Substitutions in a minibinder against flavin reductase

The target is flavin reductase from Alphaproteobacteria.

Target sequence: MITDQPIDPLAFRSALGCFATGIAVITTIAPDGLPLGVTVNSFSSVSLDPPLVQFCLGRAAMSFEAFNAAPHFAVNILASDQEDLSNRFSRRDLQERWTGLETITGRGGVRLLGGCLATLECDREHLLDGGDHVIVLGRVRKITSRDSGDPLLYFRGRYAKLG

Starting binder sequence: VTEEDLVALIRKAVIRGGAEDRAEFRRAMDEYLVEKRAQLSPKELGATAERVYDRLIAVTDELAAANPSLEDNAEELHNLLGPVAIDHGLL

Here is the predicted structure of the unmutated complex.
């Protein structure tokens, strides 16, 4: 007789950390015009035709409600020299996130971050329940990418670089 | 793990500057947030995390201000809080 045990949350996080990822900053604009951004490592492709991507947004994130309301967002895939940008959008000291930051205005007024490996401008296609997160599905409308540059990586809860 | 435990551990990590001290703080922080997620609604968790982050940042800033030789250690701990937020879906 096999009985399933509850998954230990710390063991689960440790196991998930073995899967190396890139880092993206997801940017959007709130209905009142406020620019927003959040650093995630949960970005992935979903479909080539139609061109769909996804990321996961924590329900505990301060920007959760604004992201849920926003019809447009951009995925800004970070380069290896952009760890400070990642920290800027993943730390509590939020009021100065945008101060002094060079940006370009994209679809729907969403700000695009400079220096990234790639930027995917998306319309929100669907929101799916993911427990303590939501899965945000986006339809890609515009792509900009660099021919060169190394990614900012994330492995075992730490930033990493190609070796 | 209590909030006071986190304060004590981050202070020790800044003062001593060791990788093992930072790892100990990181594990305690992960444990704290896992426990709070089990106890609190998402909104309450977000508010709690915000307050705890402010407190921890203030401790590292205070130590660096009092002893400039600790500035690099304090910055390391500041930077560690980013990955914590990423892993736990905060901020």
């Amino acid at each position: 007789m096999i009985t399933d045990q509850p998954i230990d949350p710390l063991a689960f996080r440790s196991a998930l950390g073995c899967f190396a990822t890139g880092i993206a900053v997801i940017t959007t604009i709130a209905p009142d015009g406020l620019p927003l951004g959040v650093t995630v490592n949960s970005f992935s492709s979903v479909s080539l035709d139609p061109p769909l991507v996804q990321f996961c947004l924590g329900r505990a994130a301060m920007s959760f409600e604004a992201f849920n309301a926003a019809p447009h967002f951009a995925v800004n895939i970070l380069a290896s020299d952009q760890e400070d940008l990642s920290n800027r959008f993943s730390r509590r000291d939020l009021q100065e996130r945008w101060t002094g930051l060079e940006t370009i205005t994209g679809r729907g007024g969403v700000r695009l971050l400079g220096g990234c490996l790639a930027t995917l401008e998306c319309d929100r296609e669907h929101l799916l329940d993911g427990g303590d997160h939501v899965i945000v599905l986006g339809r890609v409308r515009k792509i900009t990418s660099r021919d060169s540059g190394d990614p900012l990586l994330y492995f075992r809860g730490r930033y990493a670089k190609l070796g | 793990v209590t909030e006071e435990d986190l304060v004590a551990l981050i202070r020790k990590a800044v003062i001593r500057g060791g990788a093992e001290d930072r790892a100990e703080f990181r594990r305690a922080m992960d444990e704290y947030l896992v426990e709070k997620r089990a106890q609190l609604s998402p909104k309450e968790l977000g508010a709690t995390a915000e307050r705890v982050y402010d407190r921890l940042i203030a401790v590292t800033d205070e130590l660096a201000a009092a002893n400039p030789s600790l500035e690099d250690n304090a910055e390391e701990l500041h930077n560690l809080l980013g990955p914590v937020a990423i892993d736990h879906g905060l901020l």

All structures and binding effects described here are computed predictions, not measurements.

The first design takes the starting binder as its template. Substituting R to M at position 26, Y to F at 53, D to S at 54 and L to Y at 91 probably impairs binding. M26 removes a positive charge near target R13, but F53 and S54, on helix 3, let go of target R92, giving up packing and a salt bridge. Terminal Y91 trades target R91 and R92 for M62. With simultaneous substitutions, no single one can be blamed.

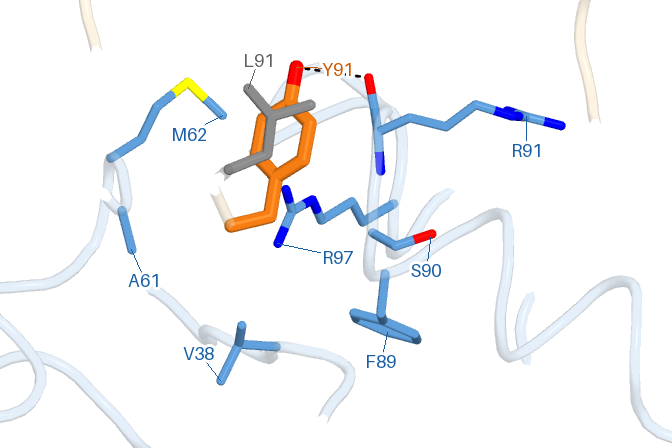
L to Y at position 91, with the old side chain gray, the new one orange and target residues, including M62, S90 and R91, blue. Dashes in these pictures mark polar contacts in a single prediction; the description keeps to bonds found in a majority of the models.

Introduced into the same template, R to E at position 26, P to A at 83, I to F at 86 and L to V at 91 are a predicted setback for binding. On helix 4, the small A83 loses proline's contacts with target Y154 and Y159. F86 reaches target V40 but leaves S90 and Y159, while V91 finds target V38. Reduced cover of the tyrosine rings may outweigh the gains.

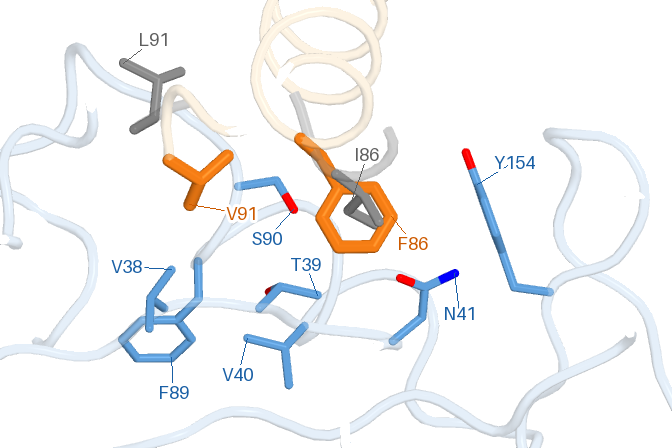
L to V at position 91 and I to F at 86, with target V38, T39, V40 and Y154.

With P to I at position 42, E to D at 50, I to Q at 57 and L to M at 91, affinity will probably stay put. I42 adds contact with target A60, the shorter D50 keeps its salt bridge to target R92 but packs less, and M91 exchanges target R91 and R92 for V38. Position 57 makes no lasting contact either way. Gains and losses seem to cancel, and the template stands.

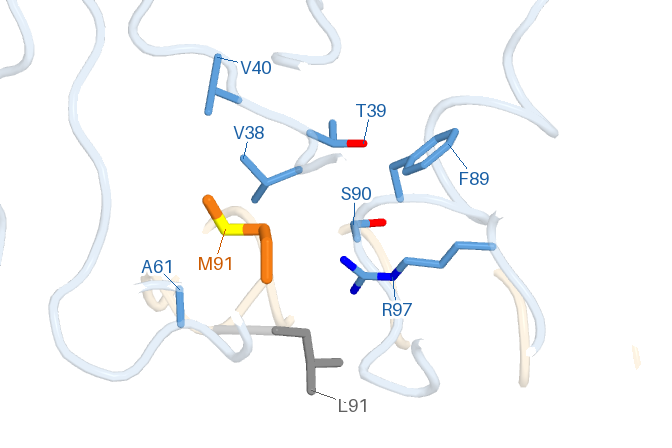
L to M at position 91, with target V38, F89 and S90.

Substituting R to L at position 26, E to I at 50 and H to Q at 78 probably weakens binding. L26 cannot supply arginine's hydrogen bond to the backbone of target G157. I50 still rests against target M62 but has no charge to pair with target R92, and Q78 holds target R91 through a backbone hydrogen bond. The new hydrophobic side chains gain no partners in return.

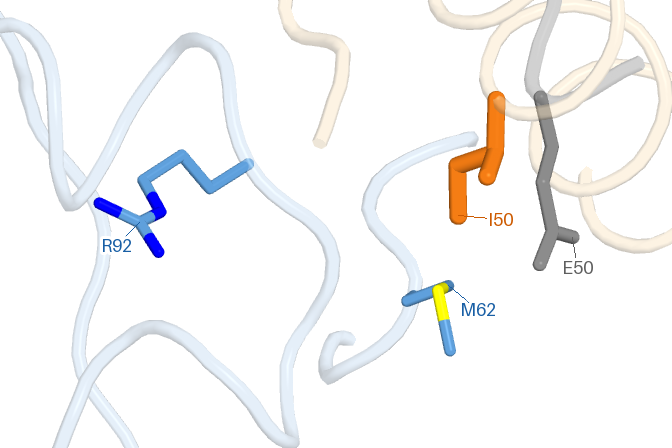
E to I at position 50, with target M62 and R92.

Together, D to F at position 54, I to L at 86, D to S at 87 and L to R at 90 are a large predicted setback. In the template, D54 and D87 pair with target R92 and R13 respectively, and I86 lies against target T39, Y154 and their neighbors. Removing acids and adding arginine may suit this arginine-rich surface poorly, but the complex cannot be modelled reliably enough to tell.

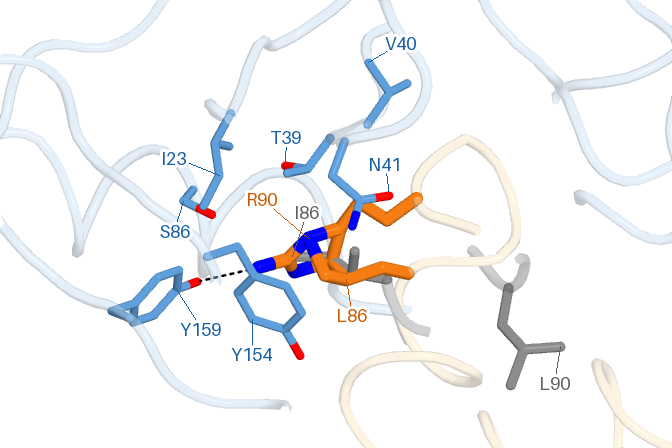
I to L at position 86 and L to R at 90, with target T39, N41, Y154 and Y159.

With P to K at position 42, E to R at 50, D to E at 54 and L to E at 91, affinity will probably decrease. K42 reaches target D132, but both salt bridges to target R92 disappear: R50 reverses the charge, and E54, though still acidic, loses contact. E91 puts a carboxylate against the hydrophobic target V38, plausibly a further cost.

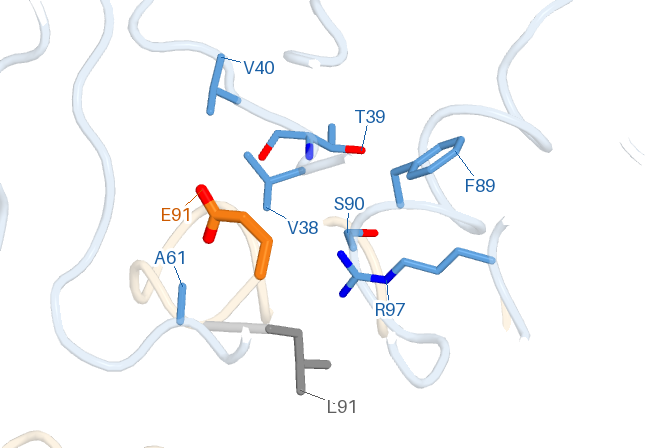
L to E at position 91, with target V38, T39, S90 and R97.

Substituting R to Q at position 26, P to A at 42, L to E at 45 and D to Y at 54 probably impairs binding severely. The template's P42 and L45 offer nonpolar surfaces to target R59 and A60. This design shrinks one, charges the other and replaces an acid facing target R92 with a bulky ring. No dependable placement emerges, so the cause remains uncertain.

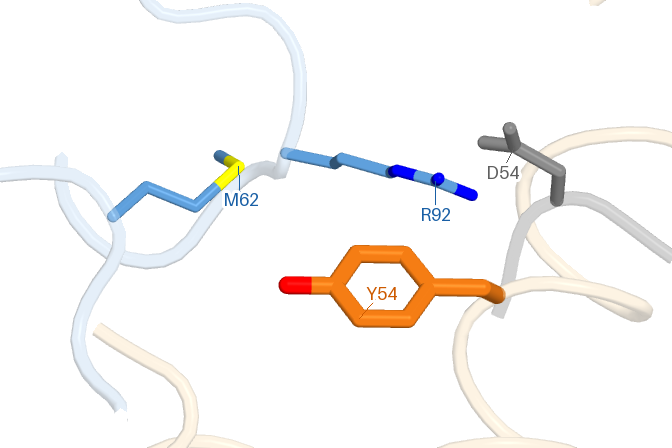
D to Y at position 54, with target M62 and R92.

Introduced into the still unchanged template, P to H at position 42, L to M at 81, P to R at 83 and A to V at 85 are a predicted improvement for binding. H42 touches target D132 as well as R59. R83 preserves proline's contacts with target Y154 and Y159, and its long side chain takes over from binder R26 in hydrogen bonding to the backbone of target G157. V85 settles against target S90, which alanine only grazes, while M81 has no lasting partner. Elsewhere, binder Y53 gains hydrogen bonds to target R92 and D93, and binder E75 pairs with target R91. Extending reach while keeping these positions' main partners may explain the gain. This design becomes the template.

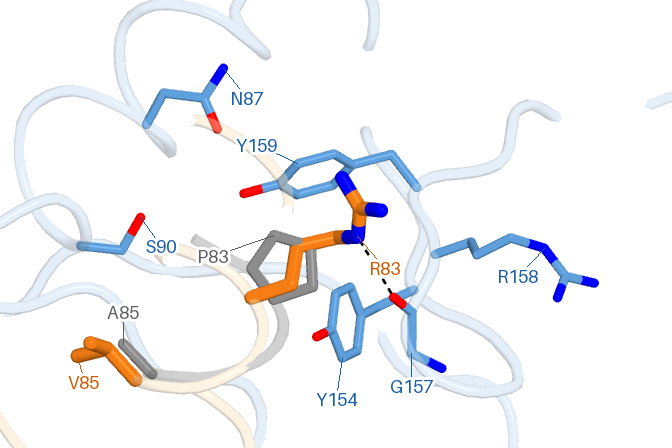
P to R at position 83 and A to V at 85, with target S90, Y154, G157 and Y159.

With R to I at position 26, E to I at 50 and Y to Q at 53, affinity will probably fall far below the new template's. I26 makes no stable contact. I50 and Q53 still touch target R92, but the salt bridge and tyrosine's hydrogen bonds to target R92 and D93 are gone. Losing both a charge and an aromatic ring beside this arginine may be especially costly.

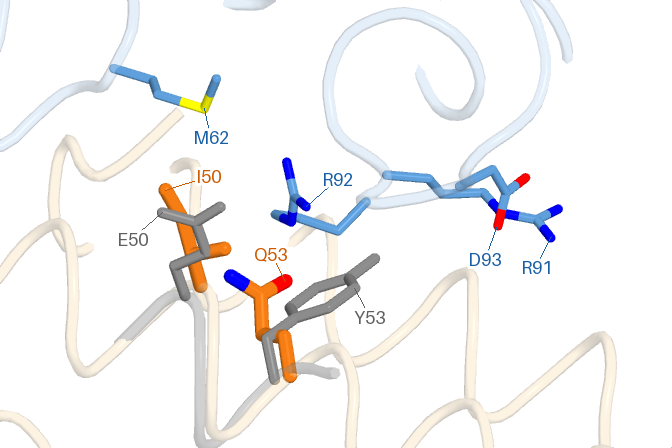
E to I at position 50 and Y to Q at 53, with target M62, R92 and D93.

Substituting E to W at position 31, Y to H at 53, I to L at 86 and L to E at 91 probably impairs binding. W31 merely keeps the contact with target L10, H53 drops tyrosine's hydrogen bonds, and L86 shifts from target S90 to V40. E91 loses packing against target S90 and R92 and a backbone hydrogen bond to target M62, again suggesting that an acid fits poorly here.

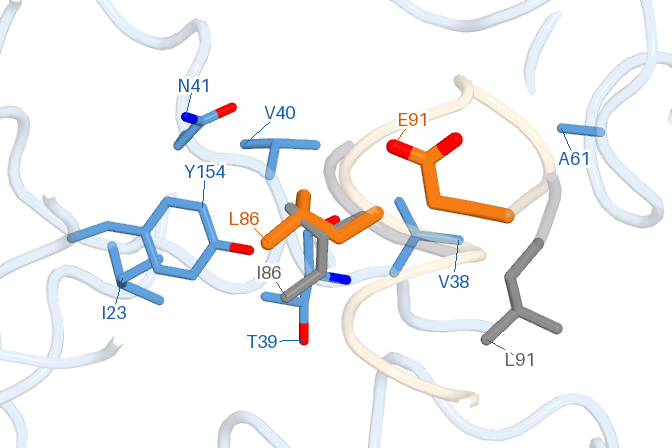
L to E at position 91 and I to L at 86, with target V38, T39, V40 and Y154.

In combination, H to K at position 78, M to L at 81 and L to I at 91 are predicted to be neutral for binding. K78 gives up hydrogen bonds to target R91 and D93, yet lies against that arginine despite their like charges. L81 stays unengaged. I91 remains hydrophobic and preserves the backbone pairing with target M62 and S63, which may be why it is tolerated. The template is retained.

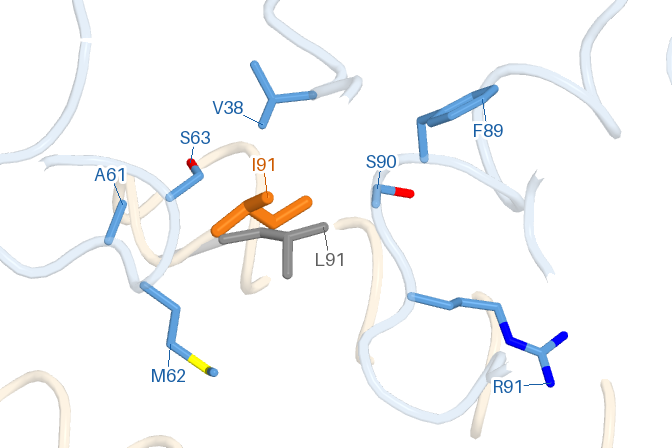
L to I at position 91, with target V38, M62, S63 and S90.

With R to Q at position 26, R to F at 37, L to F at 90 and L to A at 91, affinity will probably decrease. Q26 hydrogen bonds to target G157 and F90 leans on target A60. However, F37 on helix 2 cannot form arginine's salt bridge to target D132, and the small A91 no longer reaches target S90 or R92. These losses appear to dominate.

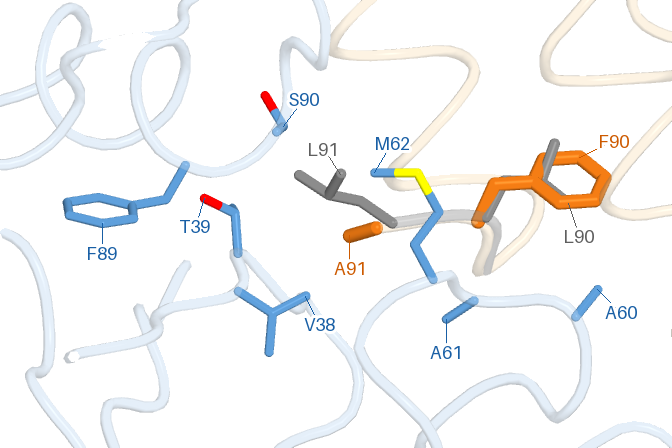
L to A at position 91 and L to F at 90, with target V38, A60, M62 and S90.

Substituting E to D at position 50, D to G at 87, H to Y at 88 and L to M at 91 probably weakens binding greatly. D50 keeps its salt bridge and Y88 adds a hydrogen bond to target R13. But G87 loses aspartate's hydrogen bonds to target R13 and Y154, and glycine may loosen helix 4, where binder R83 also loses packing against target Y154. M91 forfeits the backbone pairing with target M62 and S63.

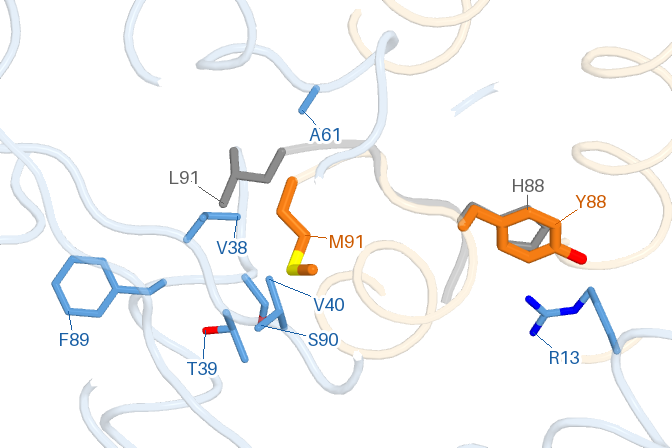
L to M at position 91 and H to Y at 88, with target R13, V38 and S90.

Introduced into the template, D to W at position 54, E to K at 75, N to Y at 79 and D to W at 87 are a major predicted setback. All replace polar partners: D54 for target R92, E75 for target R91, N79 for target N87 and R91, and D87 for target Y154. Large rings and a reversed charge could cause crowding and repulsion, although the modelled complex is too uncertain to show new contacts.

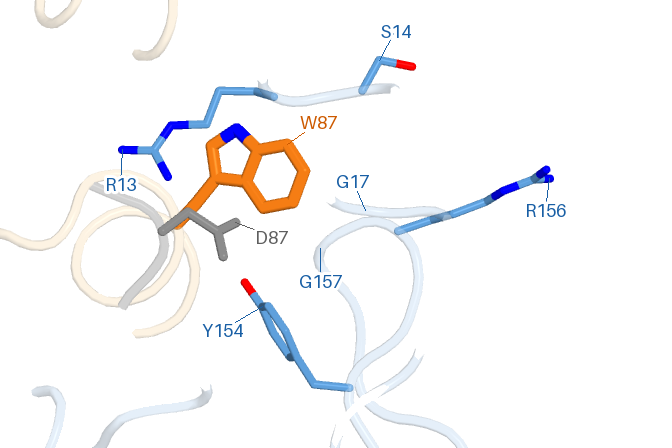
D to W at position 87, with target R13, Y154 and G157.

With Y to F at position 53, I to V at 57 and H to K at 78, affinity will probably increase. F53 keeps a ring against target R92 without tyrosine's hydrogen bonds, V57 makes firmer contact with target D93, and K78 again rests beside target R91 without histidine's hydrogen bonds. Binder N79, V85 and L90 gain packing against target N87, R92 and A60 respectively, while binder E50 and D54 lose their salt bridges. Closer packing may compensate, but the contacts do not fully explain the gain.

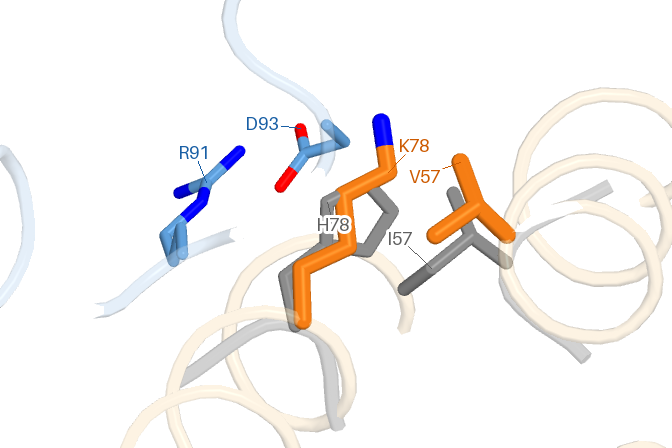
H to K at position 78 and I to V at 57, with target R91 and D93.

This design is the best overall and is predicted to bind far better than the start. It carries H42, M81, R83 and V85 forward and adds F53, V57 and K78.

Final binder sequence: VTEEDLVALIRKAVIRGGAEDRAEFRRAMDEYLVEKRAQLSHKELGATAERVFDRLVAVTDELAAANPSLEDNAEELKNLMGRVVIDHGLL

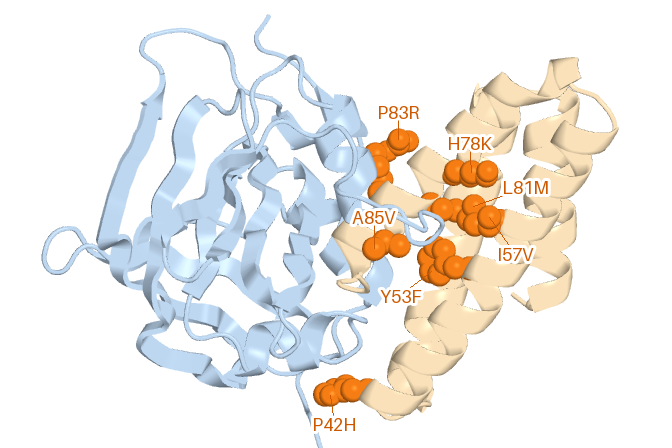
The final complex, with the target pale blue, the binder pale orange and side chains that differ from the start as orange spheres.

The predictions favor a binder whose helix 4 covers target T39, S90, Y154 and Y159, with a long hydrogen bond donor at position 83, branched hydrophobic residues at 85 and 86, and aspartate at 87. On the same helix, E75 and N79 provide polar partners for target R91. At position 91, leucine or isoleucine combines nonpolar packing with backbone bonds to target M62 and S63. Elsewhere, the favored binder presents R37 and H42 to target D132, a phenyl ring at 53 to target R92, and a compact hydrophobic residue at 57 to target D93.

Predicted binding is best with an acid at 50 and aspartate at 54, even though their salt bridges need not persist. It falls in designs that replace R26, R37, I86 or D87, put bulky rings at 54, or place glutamate or alanine at 91. Because every substitution is tested in a group, these preferences apply most safely in combination.